The starting design is a 93-residue minibinder modelled against a bacterial winged helix-turn-helix domain-containing protein. All structures and binding effects described here come from computation, and none has been measured.

Target sequence: MGRKANMSHIEAVVRTIQQNDGQVRANDIARMTGLHPEVVSRALARVPEYTGILLQEDDHGFLGIFRRS

Starting design: GPPPPSPRELRRLRRLLRRAARDPRALREAARYLARIAPGSLIGINIRREKDGRYVVQIKVIFPSGGVESLFIRARSRREARRKLRELRRALR

Modelled complex:
């Protein structure tokens, strides 16, 4: 069962990643935004679809912002 | 799936990425080259922290084949790393 995207959550997670220069994990985002971990997880999964911003998680869980060349 | 870049293509890409550390315009050249040899590659510029606590700026390329190329630029401080990061991202606009 899919949930409708929440743009305020999507914007919050993107802003947090950008403000931290990609030096942030999903759990850090939950702590910083006050959003529940499951809300953060769902928002992160929808970021590419609604913003065009591509995300990749490295071997240590840090999220990076990417663009398609 | 798509084939990985050839060794010659990887050498040229690496040369461009190394030059981007000193001249961010080389990163735009690398992006144009990537668009020719591996369309759909991802390019990301992010700050990472090494084990010794130093900040590095990572330029990371992910090819459609799944291969990865990274270049790390050491910075003396987080402020220097942020300045380099913004400079490099601006070059990709």
């Amino acid at each position: 069962m899919g949930r409708k995207a929440n743009m305020s959550h999507i914007e919050a997670v993107v802003r947090t990643i950008q403000q931290n220069d990609g030096q942030v994990r999903a759990n850090d985002i939950a702590r910083m935004t006050g959003l529940h971990p499951e809300v953060v997880s769902r928002a992160l999964a929808r970021v590419p679809e609604y913003t065009g911003i591509l995300l990749q998680e490295d071997d240590h869980g840090f999220l990076g912002i990417f663009r398609r060349s | 799936g798509p084939p990985p870049p050839s060794p010659r293509e990887l050498r040229r890409l690496r040369r461009l990425l190394r030059r981007a550390a000193r001249d961010p315009r080389a990163l735009r050249e690398a992006a144009r080259y990537l668009a020719r040899i591996a369309p759909g590659s991802l390019i990301g510029i992010n700050i990472r922290r090494e084990k010794d606590g130093r900040y590095v700026v990572q330029i990371k390329v992910i090819f459609p084949s799944g291969g990865v190329e990274s270049l790390f630029i050491r910075a003396r401080s987080r402020r220097e790393a942020r300045r380099k990061l913004r400079e490099l991202r601006r070059a990709l606009r």

The binder lays its first strand along the target's C-terminal strand. Binder Ser41 and Ile43 pair through their backbones with target Ser69 and Arg67, and binder Ile47 does the same with Asp21 in a target loop. Between them, binder Leu42 and Asn46 rest on the target's sheet, as do Lys60 and Ile62 from the binder's second strand. Binder Arg48 forms a salt bridge with target Asp58, while Arg78 and Arg82 on the binder's third helix reach target Asp21. Each mutant below carries one edit to the binder and is compared with the incumbent, the best design up to that point.

## Mutant 1: A31S

Ala31, in the binder's second helix, only grazes target Ser69. Compared with the incumbent, A31S is predicted to leave affinity about the same, and it is not carried forward. Serine makes the same marginal contact, so its added hydroxyl apparently finds no useful partner.

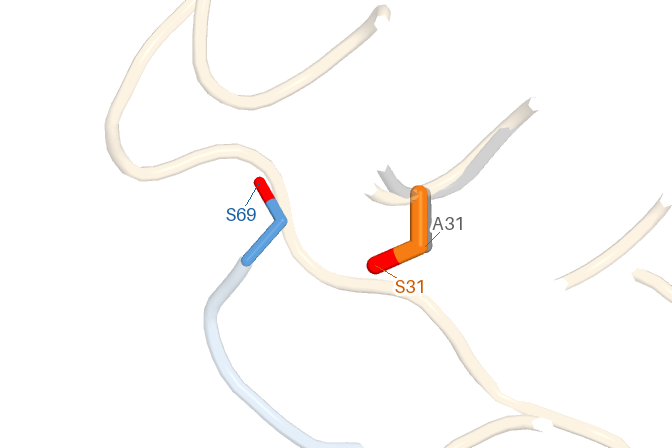
A31S beside target Ser69, with the old side chain in gray, the new one in orange and the target in blue. The close-ups each come from a single predicted structure, whose polar contacts are dashed; the text follows the consensus of the predictions, so the two can differ.

## Mutant 2: L42H

Leu42, on the binder's first strand, packs against target Gln56, Phe66 and Arg68. Given L42H, the mutant is expected to surpass the incumbent by a wide margin, and it becomes the new incumbent.

The histidine keeps target Phe66 and Arg68, exchanges Gln56 for Leu54 and Arg67, and hydrogen bonds to the backbone of Gly52. Its ring can both pack and hydrogen bond, a combination that leucine lacks and that probably suits this partly polar site. Further along, binder Ile47 gains packing and a backbone hydrogen bond with target Gln23, and binder Arg48 settles against target Asp58, although binder Arg78 loses its salt bridge to target Asp21. Some of the benefit may therefore come from a reseating of the strand.

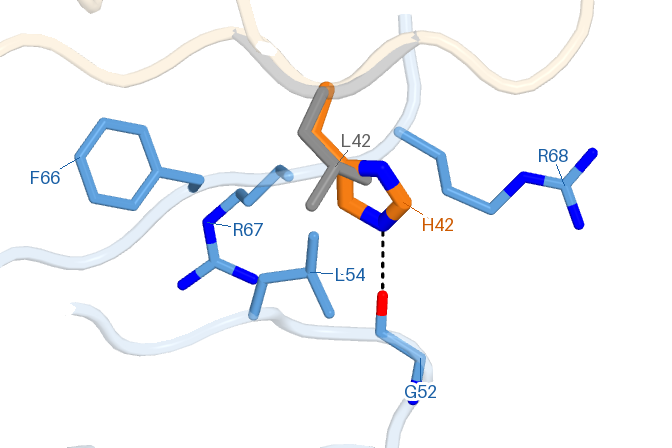
L42H among target Gly52, Leu54, Phe66, Arg67 and Arg68, with the old binder laid onto the new pose.

## Mutant 3: A31R

Binder Ala31 still has only a glancing contact with target Ser69. If A31R is applied, predicted binding stays roughly flat, and the incumbent is retained. The arginine does pack against target Ser69 but forms no salt bridge, and a flexible side chain touching the end of the target chain probably earns little.

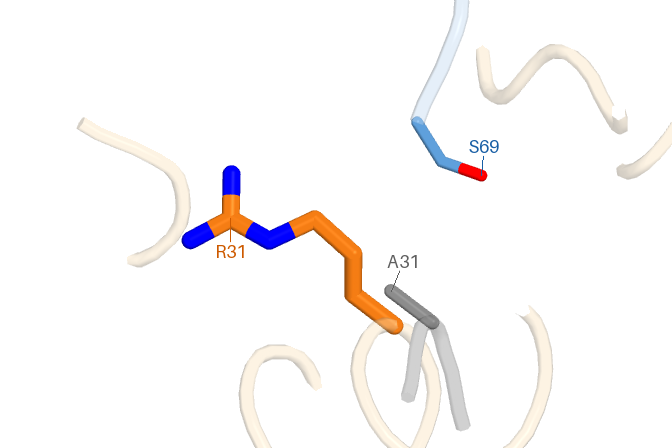
A31R next to target Ser69.

## Mutant 4: N46D

Asn46, on the binder's first strand, sits against target Gly64 and hydrogen bonds to the backbone of target Ile65. The N46D change seems to hurt predicted binding badly and is discarded.

Aspartate loses the hydrogen bond and only brushes target Asp21 and Gly64. It is nearly the same shape as asparagine, which points to chemistry as the cause: it has no side-chain NH to donate, and it brings a negative charge close to target Asp21.

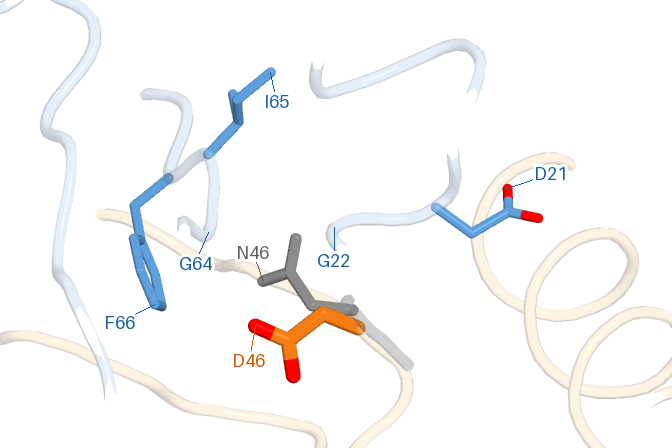
N46D with target Asp21, Gly22, Gly64, Ile65 and Phe66.

## Mutant 5: R82V

Arg82, in the binder's third helix, forms a salt bridge with target Asp21. On the predictions, R82V is a setback, and the arginine stays.

Valine packs against target Asp21 but cannot pair with its charge. Hydrogen bonds also disappear between binder Ile47 and target Asp21, binder Arg48 and target Gly22, and binder Arg89 and target Gln18. The salt bridge may thus help hold this target loop where other binder residues can engage it.

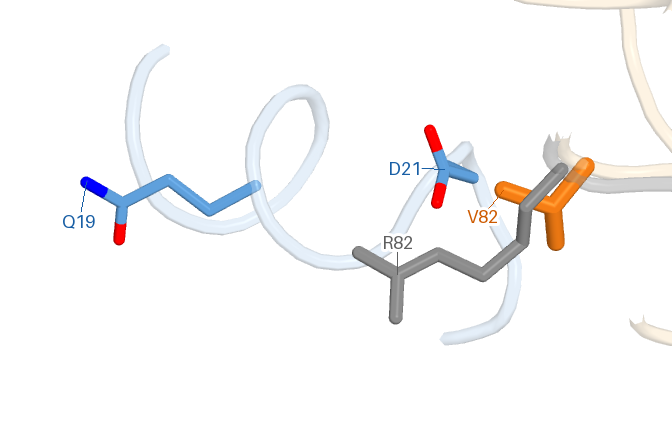
R82V near target Gln19 and Asp21.

## Mutant 6: I45T

Ile45, on the binder's first strand, makes scant contact with target Ile65. Relative to the incumbent, I45T is predicted to reduce affinity sharply and is rejected. The mutant has no reliably modelled pose, and so faint an original contact does not explain the loss. One possibility is that isoleucine supports the strand from within the binder, a job the smaller, polar threonine would do poorly.

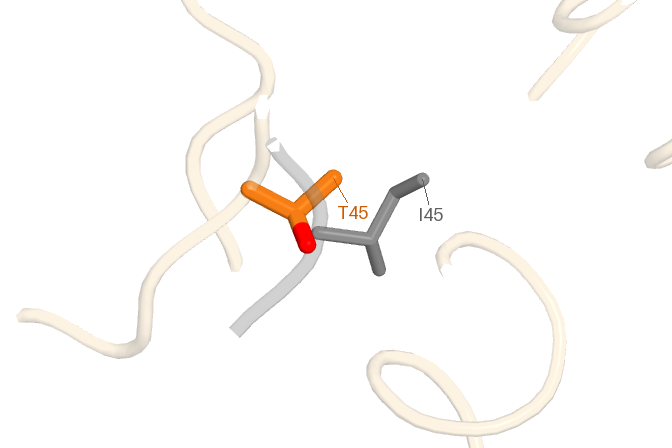
I45T, with no target residue close enough to be drawn.

## Mutant 7: N46F

Binder Asn46 links to the backbone of target Ile65 while lying against target Gly64. With N46F, the mutant is expected to fall far short of the incumbent, which stands. No bound arrangement is predicted with confidence. Phenylalanine cannot supply the hydrogen bond, and its ring is probably too large for a site so near the target's main chain.

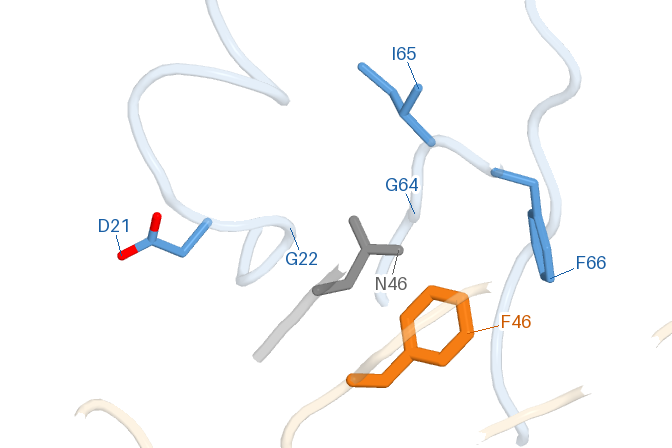
N46F with target Asp21, Gly22, Gly64, Ile65 and Phe66.

## Mutant 8: N46R

This edit again replaces the binder asparagine that contacts target Gly64 and Ile65. If N46R is applied, predicted binding goes down steeply, so it is not adopted.

Arginine packs against target Phe66 in place of the original contacts. Binder Ile47 also loses its backbone pairing and packing with target Asp21, and binder Arg48 its hydrogen bond to target Gly22. Arginine can donate hydrogen bonds, but it seems too long to do so where asparagine does, and it appears to unsettle its neighbours.

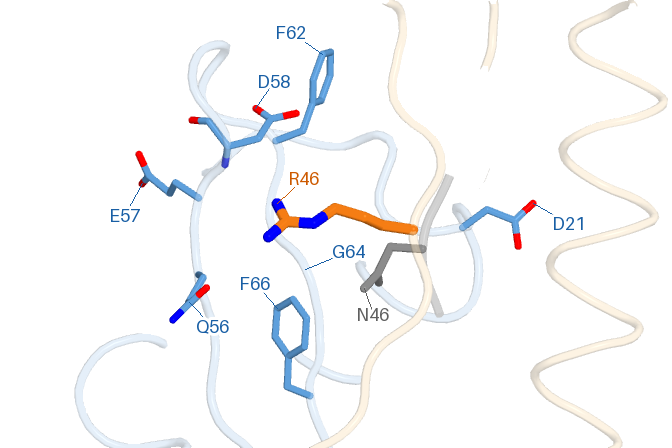
N46R with target Asp21, Gln56, Glu57, Asp58, Phe62, Gly64 and Phe66.

## Mutant 9: A31W

Binder Ala31 lies just within reach of target Ser69. In the model, the A31W change seems to hurt binding, and alanine is kept. Tryptophan packs against target Arg68 and Ser69, but binder Ile43 loses its own packing on Ser69. Since serine and arginine are tolerated here, the likely trouble is a broad, rigid ring that displaces an existing contact.

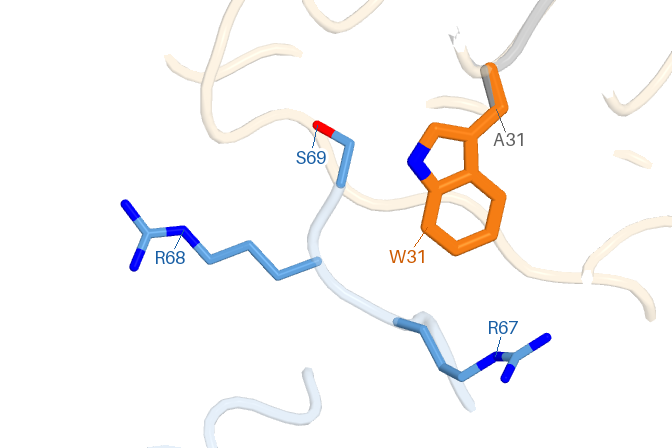
A31W beside target Arg67, Arg68 and Ser69.

## Mutant 10: L85I

Leu85, in the binder's third helix, rests against target Asp21. The computed verdict on L85I is a neutral change, and the incumbent remains. Isoleucine packs against the same residue, suggesting that this contact is indifferent to where the side chain branches.

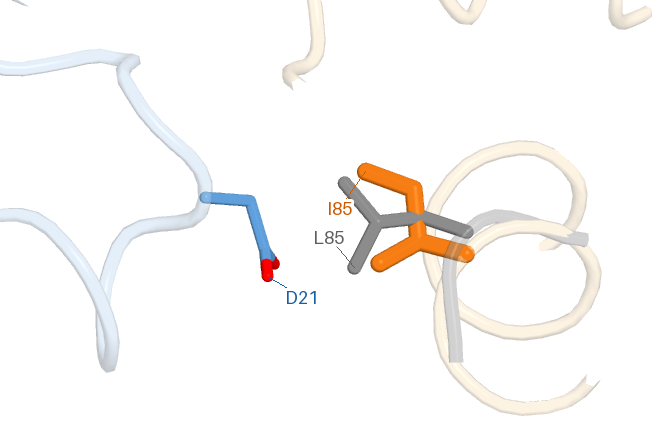
L85I against target Asp21.

## Mutant 11: I47K

Binder Ile47 packs against target Asp21 and Gln23, and its backbone hydrogen bonds to both. Compared with the incumbent, I47K is predicted to weaken affinity greatly and is dropped.

Lysine preserves the contacts with target Gln23 but loses those with Asp21, and no salt bridge forms despite the opposite charges. Isoleucine is branched, hydrophobic and well suited to strands, so it probably holds the backbone in position for pairing better than flexible lysine does.

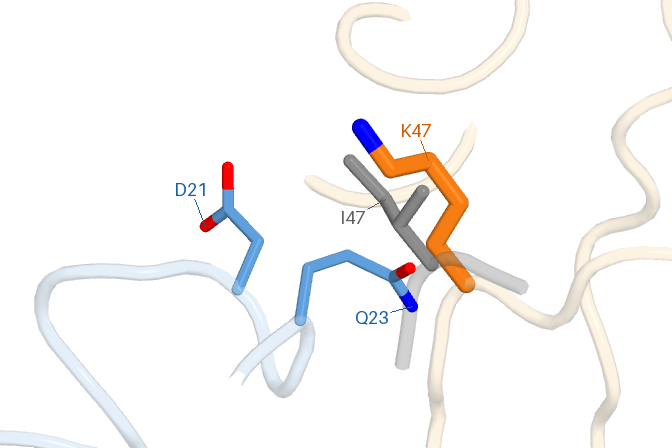
I47K with target Asp21 and Gln23.

## Mutant 12: G44P

Gly44, on the binder's first strand, lightly touches target Ile65 and Phe66. Given G44P, the mutant is expected to bind far less well than the incumbent, and glycine is retained. The complex can no longer be placed with confidence. Proline lacks a backbone NH and restricts the chain's geometry, which would plausibly distort the strand right beside the pairing of binder Ile43 with target Arg67.

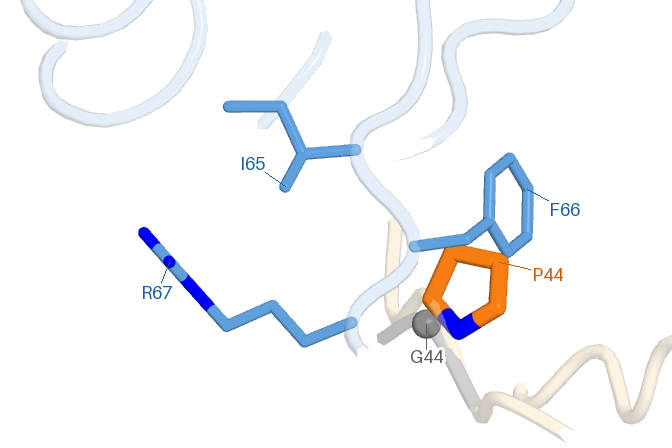
G44P near target Ile65, Phe66 and Arg67, with the mutant laid onto the earlier design's pose.

## Mutant 13: I62Y

Ile62, on the binder's second strand, packs against target Leu54, Gln56 and Phe66. If I62Y is applied, modelled binding falls a long way, and the incumbent is unchanged. The mutant yields no dependable pose. Tyrosine's long, flat ring and hydroxyl may not fit the space that compact isoleucine fills on this largely hydrophobic patch.

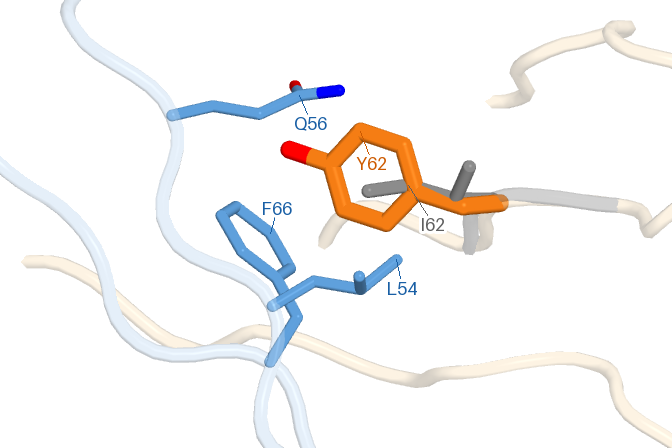
I62Y by target Leu54, Gln56 and Phe66, with the mutant laid onto the earlier design's pose.

## Mutant 14: I62E

The same binder isoleucine, lying over target Leu54, Gln56 and Phe66, now becomes glutamate. The I62E change seems to do severe harm to predicted binding and is set aside. Here too the pose is uncertain. Burying a charge against leucine and phenylalanine should be costly, and together with the tyrosine result this suggests a need for compact, nonpolar packing.

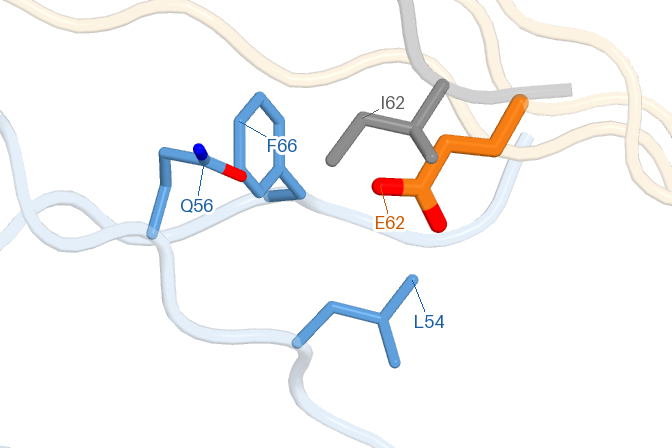
I62E by target Leu54, Gln56 and Phe66.

## Mutant 15: R48Q

Binder Arg48 hydrogen bonds to the backbone of target Gly22 and both packs and forms a salt bridge with target Asp58. R48Q amounts to a predicted setback and is not kept. Glutamine only skims target Gln23 and Asp58, and binder Arg89 loses its hydrogen bond to target Gln18. Shorter and uncharged, glutamine apparently cannot link the target's loop and sheet as arginine does.

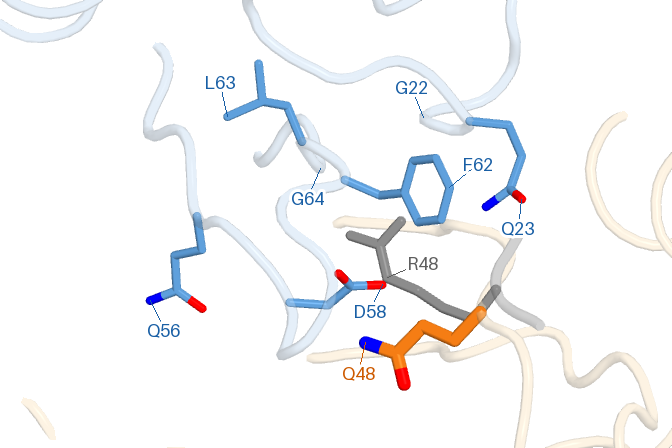
R48Q with target Gly22, Gln23, Gln56, Asp58, Phe62, Leu63 and Gly64.

## Mutant 16: N46A

This edit trims binder Asn46, which packs on target Gly64 and bonds to the backbone of target Ile65, to a methyl side chain. Against the incumbent, N46A is predicted to cause a large loss of affinity and is rejected. No credible pose emerges. Alanine adds neither bulk nor charge, so crowding and repulsion cannot be the whole story at this position. What all the substitutes appear to lack is asparagine's precisely placed hydrogen bond.

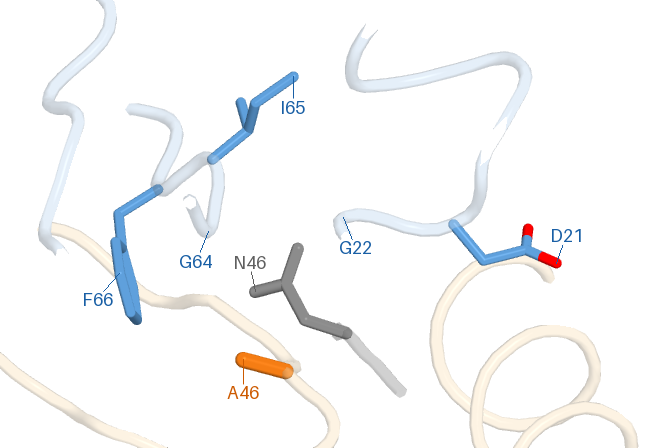
N46A with target Asp21, Gly22, Gly64, Ile65 and Phe66.

## Mutant 17: L34M

Leu34, in the binder's second helix, has only a fleeting contact with target Ser69. Given L34M, the mutant is expected to surpass the incumbent, and it takes over that role. Methionine touches target Ser69 just as lightly, so its contacts do not account for the gain. A subtle change in the binder's own packing is possible but unproven.

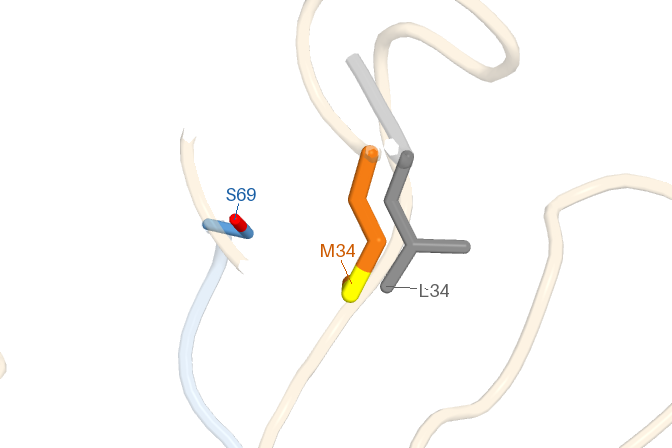
L34M near target Ser69.

## Mutant 18: K60T

Lys60, on the binder's second strand, hydrogen bonds to target Gln56 and packs against target Phe66. If K60T is applied, predicted binding drops heavily, and lysine stays. Threonine still contacts target Phe66, but the hydrogen bond is gone and binder Ile62 no longer packs on target Gln56. Lysine's reach probably lets it secure that glutamine where Ile62 can meet it.

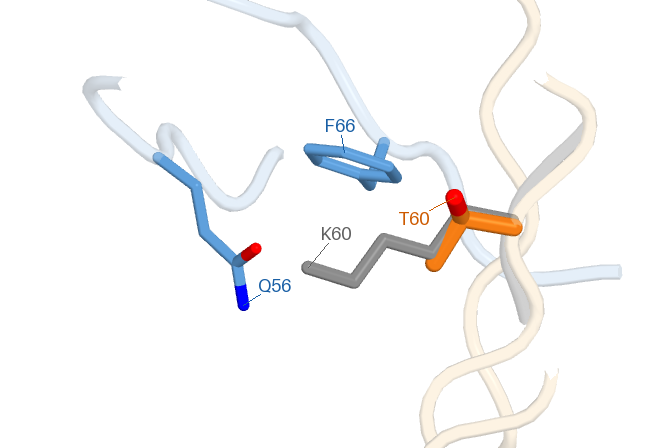
K60T with target Gln56 and Phe66.

## The resulting design and the target's preferences

The best design overall carries L42H and L34M. It has a confidently modelled interface and is predicted to bind far better than the starting design.

Final design: GPPPPSPRELRRLRRLLRRAARDPRALREAARYMARIAPGSHIGINIRREKDGRYVVQIKVIFPSGGVESLFIRARSRREARRKLRELRRALR

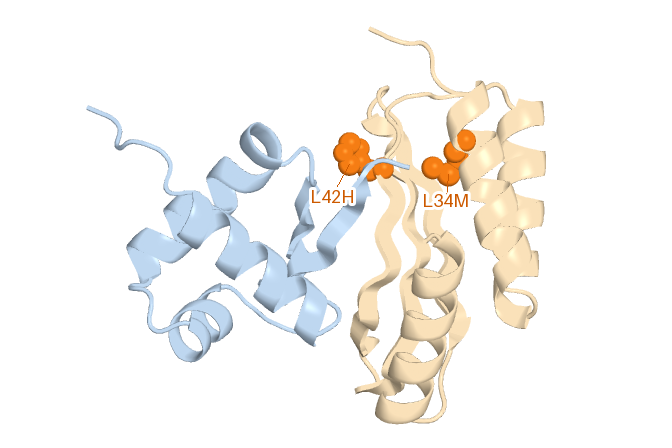
The final complex, with the target in pale blue, the binder in pale orange and the side chains that differ from the start as orange spheres.

The predictions favor a binder whose first strand pairs with target Ser69 and Arg67 at one end and Asp21 at the other. Along that strand, they favor histidine at binder position 42, packing on the target's sheet while bonding to its Gly52, and asparagine at 46, bonding to the backbone of target Ile65. They also favor glycine over proline at 44, hydrophobic isoleucine at 45 and 47, and a long, positive arginine at 48 between target Gly22 and Asp58.

On the binder's second strand, the target patch of Leu54, Gln56 and Phe66 is best served in these models by a compact hydrophobic residue at 62 and a long hydrogen-bond donor at 60. Target Asp21 appears to want positive charge from the third helix: binder Arg82, Arg86 and Arg89 all form salt bridges with it in the final model, though only Arg82 is tested. Binder position 85 accepts leucine or isoleucine, position 31 tolerates serine or arginine, and methionine is preferred to leucine at 34 for reasons that remain unclear.

The predictions argue against breaking the binder's pairing strand, replacing Asn46, putting a charge or a large ring at 62, crowding position 31 with tryptophan, or trading the long basic side chains at 48, 60 and 82 for short neutral ones.